The target was a DUF1801 domain-containing protein from Chitinophaga.

Target sequence: MANKIDEFVTKLKHPLKAEIEEAIKIIRGASNDLDEDVKWGGPSFDYKEPMATMNPRITDYVVFIFHKGELIKDKSGLLEPAPKGKAYLKLHSMKEIKDNKMNIQNIVKTWIKIMNA

Starting antibody Fv, with each chain numbered sequentially: VH: EVQLVESGGGLVQPGGSLRLSCAASGFTLKGYSMHWVRQAPGKGLEWVARILTIRNYTNYADSVKGRFTISADTSKNTAYLQMNSLRAEDTAVYYCARRPIPRGSSGKDYWGQGTLVTVSS VL: DIQMTQSPSSLSASVGDRVTITCRASQDILDFLAWYQQKPGKAPKLLIYSASKLQSGVPSRFSGSGSGTDFTLTISSLQPEDFATYYCQQLLFPPYTFGQGTKVEIK

Predicted starting complex, target first:
Amino acid sequence: MANKIDEFVTKLKHPLKAEIEEAIKIIRGASNDLDEDVKWGGPSFDYKEPMATMNPRITDYVVFIFHKGELIKDKSGLLEPAPKGKAYLKLHSMKEIKDNKMNIQNIVKTWIKIMNA
Amino acid sequence: EVQLVESGGGLVQPGGSLRLSCAASGFTLKGYSMHWVRQAPGKGLEWVARILTIRNYTNYADSVKGRFTISADTSKNTAYLQMNSLRAEDTAVYYCARRPIPRGSSGKDYWGQGTLVTVSS
Amino acid sequence: DIQMTQSPSSLSASVGDRVTITCRASQDILDFLAWYQQKPGKAPKLLIYSASKLQSGVPSRFSGSGSGTDFTLTISSLQPEDFATYYCQQLLFPPYTFGQGTKVEIK
Repeated sequence: MANKIDEFVTKLKHPLKAEIEEAIKIIRGASNDLDEDVKWGGPSFDYKEPMATMNPRITDYVVFIFHKGELIKDKSGLLEPAPKGKAYLKLHSMKEIKDNKMNIQNIVKTWIKIMNA
Repeated sequence: EVQLVESGGGLVQPGGSLRLSCAASGFTLKGYSMHWVRQAPGKGLEWVARILTIRNYTNYADSVKGRFTISADTSKNTAYLQMNSLRAEDTAVYYCARRPIPRGSSGKDYWGQGTLVTVSS
Repeated sequence: DIQMTQSPSSLSASVGDRVTITCRASQDILDFLAWYQQKPGKAPKLLIYSASKLQSGVPSRFSGSGSGTDFTLTISSLQPEDFATYYCQQLLFPPYTFGQGTKVEIK
């Protein structure tokens, strides 16, 4: 219970806090081997290298920035290209998050495969 | 087919109040962020307020905090701006606009025609 | 708050000219930037979203580029109907500030 992401989210004031909690749960469910931290003022997930960071200042949706997201060949279309080789995972509702559980987890697993290669 | 129609503008004395309405058609307010943007005569655009219809989450420009209240009534498909304690510097054309929240969309893609608010003695 | 600075404040150009307008953010806004066109007496019209994506129904002579803090709107061949004032807006987080505007005059 006392990890840095859980502490951060407990205190978070965000219109989509429940959605953030569900997205984090789904990412955690993809692998037991993710390192968790709070970086740049947001929840961060690493596997060998930085994978993704949530930006809590954006309130219109839940957004995870995948730091090297261009490397992830995501067939679901969830990852949107972002500047400097990054990608956005933008999640707009609880329904979208739950409907895309497998797609989100496949993104995380693909990152892990890349890092193990 | 998407339309936003503002109403409720007019002449009001300093310290007075007005309520602006933004009636939406061709879409439902759910899934959008609704915004008010104003433009004083001969000046540029100034963002005023927004409401995210999920949980009615709101934000305001510092110049209007405490005096203006944005709201939405999804049953009437209408957003509102309640303006209290009006000042001369609030004189402007007030536009409502929508910002889509759908994946891959941003910016204010539809705007109303504007309604003029004049605050004068 | 994020400050948005446009340049130039006005320009004159001939039909057919290539026109560029710049917008600078006071901090990194990624690609969270939109460009609008406003003609006198009319509401603004969205031209470009996400810094570089063309809004549906907007002529292809309009394009946007940039990321981070420096952004450019380009009109590749100015047309008479492009006489207007152009605004950038950051959309990362509130307050969603606009640039001061750039008035484009034909001639």

All structures and outcomes here were computed from models of the binding interface, and none was measured.

The first step, light-chain L92E, ranked far worse than the starting parent sequence. Leu92, in CDR-L3, had rested against target Ile58, and with glutamate there the antibody could not be placed reliably on the target. A likely reason is that a carboxylate, which prefers water or a polar partner, suited this hydrophobic neighbor poorly.

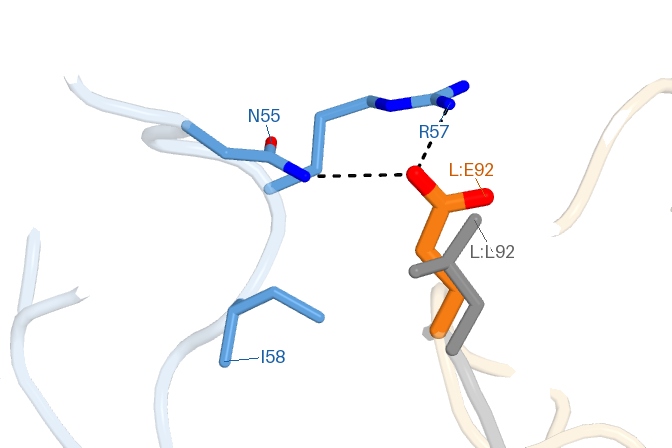
Light-chain L92E beside target Asn55, Arg57 and Ile58, with the old side chain in gray, the new one in orange and target residues in blue. Dashes in these pictures mark polar contacts in a single prediction; only those that persist from model to model count as bonds in the text.

Heavy-chain R99E was strongly disfavored by the calculation. This CDR-H3 arginine had formed a salt bridge with target Asp60, whereas the variant gave no dependable binding geometry. Reversing the charge would have put two acidic groups close together, so repulsion was a plausible cause.

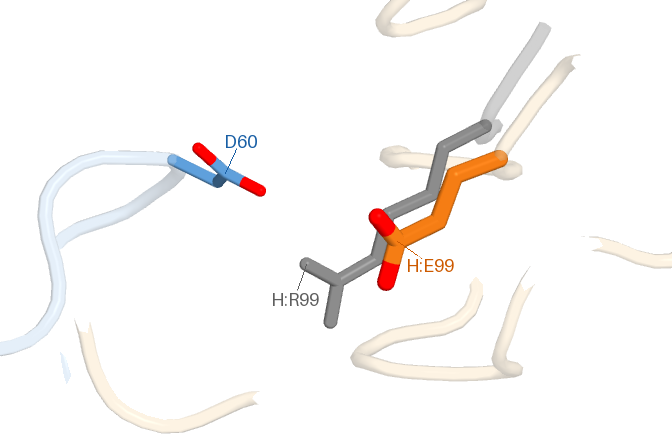
Heavy-chain R99E, shown with target Asp60.

Light-chain F32H, in CDR-L1, was predicted to be highly deleterious. The phenylalanine had lain against target Ile58 and Tyr88, and the histidine model was too uncertain to read contacts from. Histidine keeps a flat ring but is smaller and more polar, which probably made it a poor cover for those two side chains.

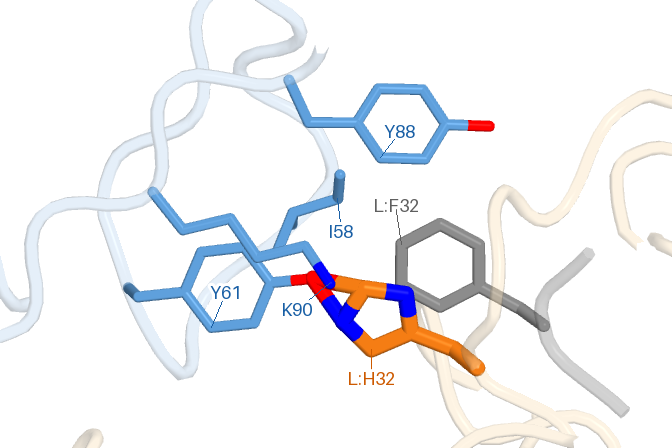
Light-chain F32H among target Ile58, Tyr61, Tyr88 and Lys90.

The next substitution, heavy-chain R99H, came out roughly neutral, and the parent sequence was kept. The salt bridge to target Asp60 gave way to a marginal contact with the same residue. Since losing the bridge cost so little, the earlier glutamate result seemed to reflect the added negative charge more than the missing arginine. Heavy-chain Arg50 also paired with Asp60 in the parent sequence and may have made a second positive partner dispensable.

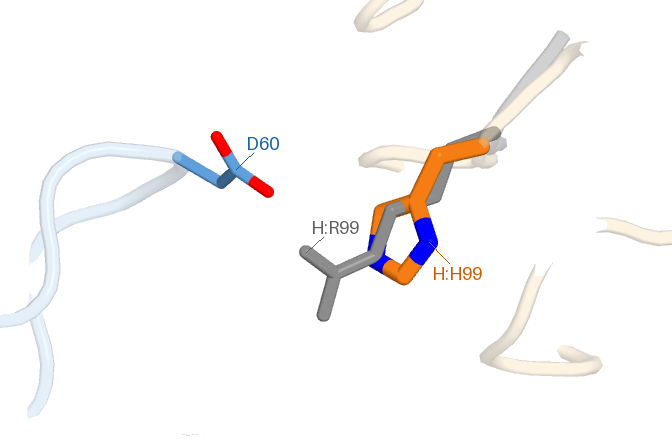
Heavy-chain R99H next to target Asp60.

With light-chain D31P, the design was far inferior by the score. Asp31 in CDR-L1 had touched target Pro83 and Tyr88 and made a hydrogen bond to the tyrosine. No trustworthy complex emerged after the substitution. A proline side chain cannot supply that bond, and its ring restricts the backbone, so either lost contacts or a distorted loop could have been responsible.

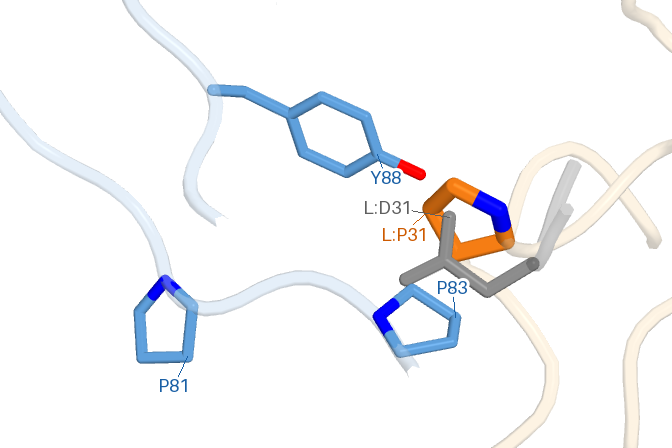
Light-chain D31P overlaid on the parent's pose, with target Pro81, Pro83 and Tyr88.

Light-chain F32L ranked much worse than the parent sequence. Where phenylalanine had met target Ile58 and Tyr88, leucine left the binding mode unresolved. Leucine is also nonpolar, so hydrophobicity alone appeared insufficient, and the breadth and flatness of the ring probably mattered.

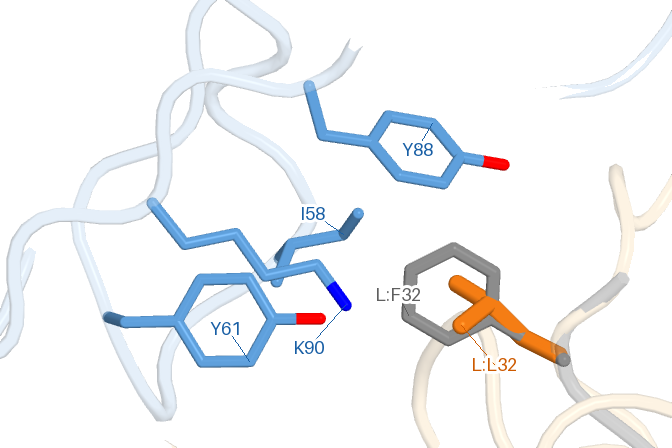
Light-chain F32L with target Ile58, Tyr61, Tyr88 and Lys90.

The calculation heavily disfavored heavy-chain R103P in CDR-H3. Arg103 had hydrogen-bonded to the backbone of target Leu78 and Lys90, leaned on target His92, and bonded to that histidine through its own backbone. The proline variant could not be positioned with confidence. Proline lacks both the long donor side chain and the backbone NH, and it may also have bent the loop away from a useful shape.

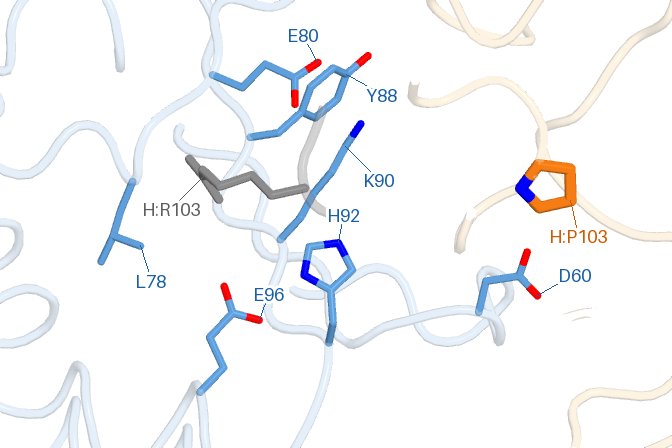
Heavy-chain R103P superimposed on the parent's pose, with target residues including Leu78, Lys90 and His92.

Light-chain F32V was also predicted to be strongly deleterious. The ring's contacts with target Ile58 and Tyr88 were replaced by an uncertain model, and the short, branched valine probably could not span the two residues. Together with histidine and leucine, it suggested that this site needed a side chain that was large, aromatic and nonpolar all at once.

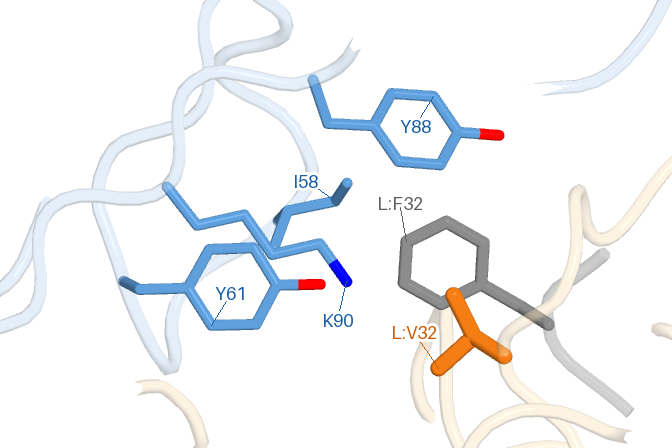
Light-chain F32V near target Ile58, Tyr61, Tyr88 and Lys90.

In CDR-H2, heavy-chain L52R ranked far below the parent sequence. Leu52 had fitted against target Pro15 and Asp60, but the arginine variant had no well-defined placement. Although a positive charge near Asp60 might look attractive, the longer side chain may have crowded a spot already flanked by the antibody's own arginines, while giving up a compact nonpolar contact with the proline.

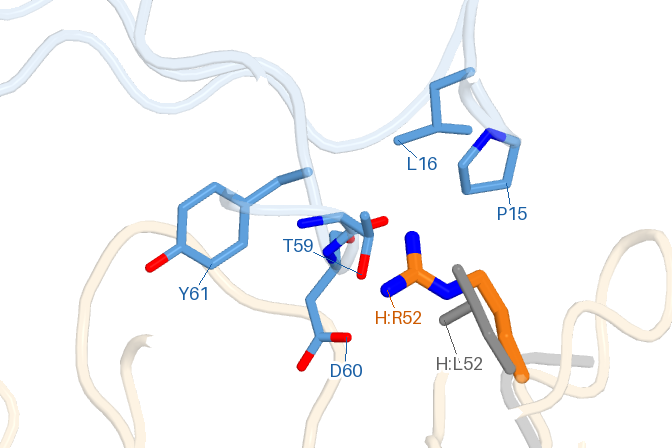
Heavy-chain L52R laid over the parent's pose, with target Pro15, Leu16, Thr59, Asp60 and Tyr61.

Heavy-chain I101Y, in CDR-H3, was inferior by a wide margin. Ile101 had only grazed target Asp60, Tyr61 and His92, yet tyrosine left no convincing arrangement of the complex. Those faint contacts did not explain so large a loss, though the ring may have been too bulky for the space or altered the loop.

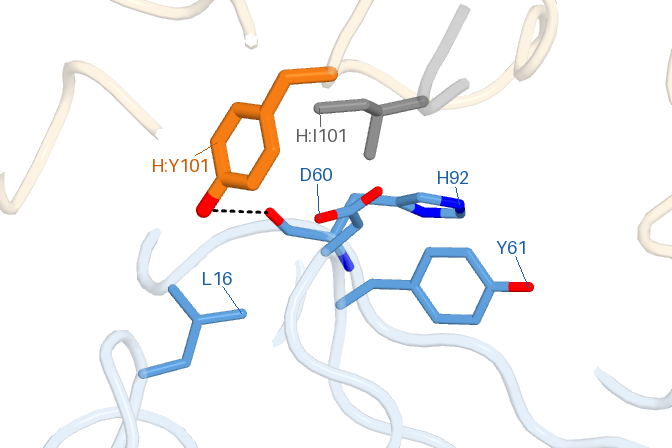
Heavy-chain I101Y surrounded by target Leu16, Asp60, Tyr61 and His92.

Heavy-chain R55K ranked better and became the new parent sequence. In CDR-H2, Arg55 had donated a hydrogen bond to the backbone of target Pro15. Lysine instead lay along target Pro15 and Leu16 and formed a salt bridge with Glu19 on a target helix. The charge was unchanged, so the gain probably came from geometry: a slim, flexible chain could follow the nonpolar residues and still bring its amine to the acid.

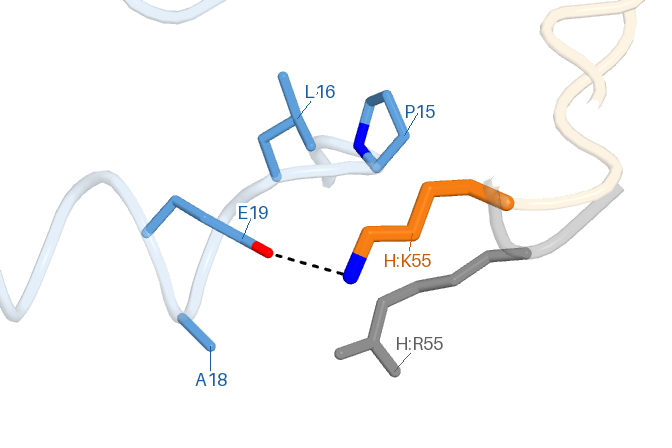
Heavy-chain R55K alongside target Pro15, Leu16, Ala18 and Glu19.

Light-chain L92E, now made on the parent sequence carrying heavy-chain Lys55, was disfavored and was not kept. The drop was smaller than before, and this time the contacts could be read. Leucine had touched only target Ile58, while glutamate contacted both Ile58 and Arg57, formed a salt bridge with that arginine and hydrogen-bonded to target Asn55. Elsewhere, heavy-chain Arg103 gained a contact with target Leu78. The added contacts did not account for the lower rank. One reading is that they failed to repay the cost of stripping water from a carboxylate beside Ile58.

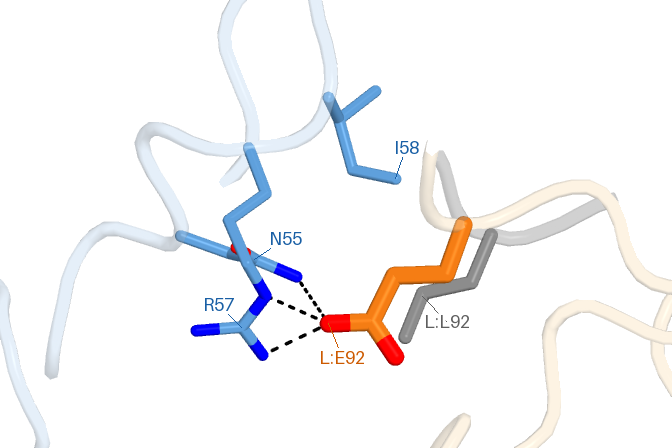
Light-chain L92E in the context of target Asn55, Arg57 and Ile58.

For light-chain P94N, the prediction was severely deleterious. This CDR-L3 proline had made only a glancing contact with target Thr59, and the asparagine variant did not settle into a credible complex. The contact alone explained little, so the proline's main role may have been to hold the loop in shape for light-chain residues 92 and 93.

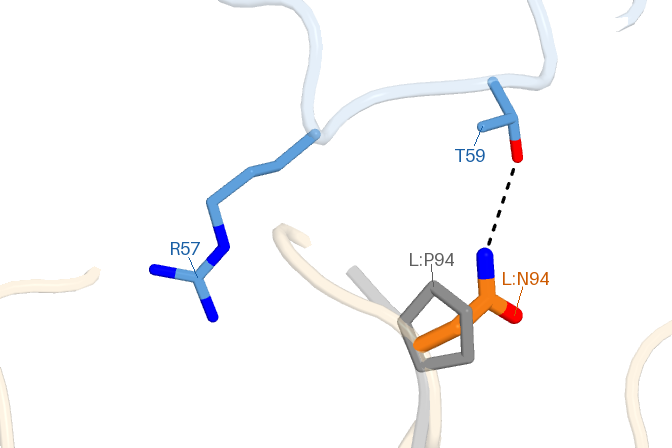
Light-chain P94N, drawn with target Arg57 and Thr59.

Light-chain F93M was predicted to be beneficial and was carried forward. Both phenylalanine and methionine sat against target Arg57, so this CDR-L3 position kept its partner. The new contact appeared on the other chain, where heavy-chain Ser33 in CDR-H1 hydrogen-bonded to target Asp60. Flexible methionine may have accommodated the arginine better and let the antibody settle slightly differently, but the local contacts did not establish that.

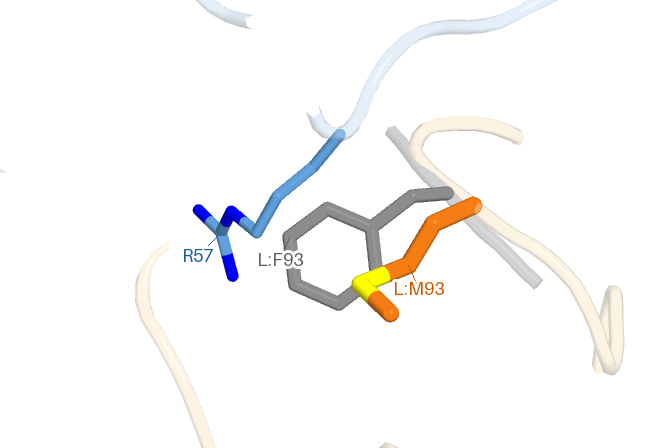
Light-chain F93M against target Arg57.

The best design overall combined heavy-chain R55K with light-chain F93M. It ranked far better than the starting antibody, and its interface was predicted with confidence.

Final sequence: VH: EVQLVESGGGLVQPGGSLRLSCAASGFTLKGYSMHWVRQAPGKGLEWVARILTIKNYTNYADSVKGRFTISADTSKNTAYLQMNSLRAEDTAVYYCARRPIPRGSSGKDYWGQGTLVTVSS VL: DIQMTQSPSSLSASVGDRVTITCRASQDILDFLAWYQQKPGKAPKLLIYSASKLQSGVPSRFSGSGSGTDFTLTISSLQPEDFATYYCQQLLMPPYTFGQGTKVEIK

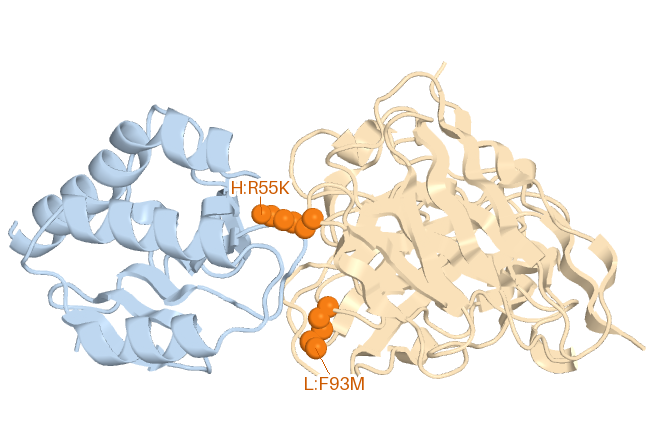
The whole final complex, with the target in pale blue, the antibody in pale orange and the side chains changed by heavy-chain R55K and light-chain F93M as orange spheres.

Taken together, the predictions favored a binder that covered the target's Ile58 and Tyr88 with nonpolar side chains and met its acidic residues with positive or hydrogen-bonding groups. On the light chain, that meant phenylalanine at 32, leucine over glutamate at 92, and methionine over phenylalanine at 93 beside target Arg57. Light-chain Asp31 supplied a hydrogen bond to target Tyr88, and light-chain Lys53 paired with target Glu80, although that lysine was never varied.

On the heavy chain, the calculation preferred lysine at 55, reaching target Glu19 across Pro15 and Leu16, and leucine at 52. Arginine was favored over proline at 103, where the final model retained only the contact with target His92. Heavy-chain Ser33, Arg50 and Tyr57 engaged target Thr59 and Asp60 between them, but their individual contributions went untested. Heavy-chain position 99 accepted either arginine or histidine.

The predictions argued against acids at heavy-chain 99 or light-chain 92, smaller or more polar residues at light-chain 32, and new prolines at light-chain 31 or heavy-chain 103. They also disfavored the bulkier replacements tried at heavy-chain 52 and 101, and supported keeping light-chain Pro94 despite how little of the target it touched.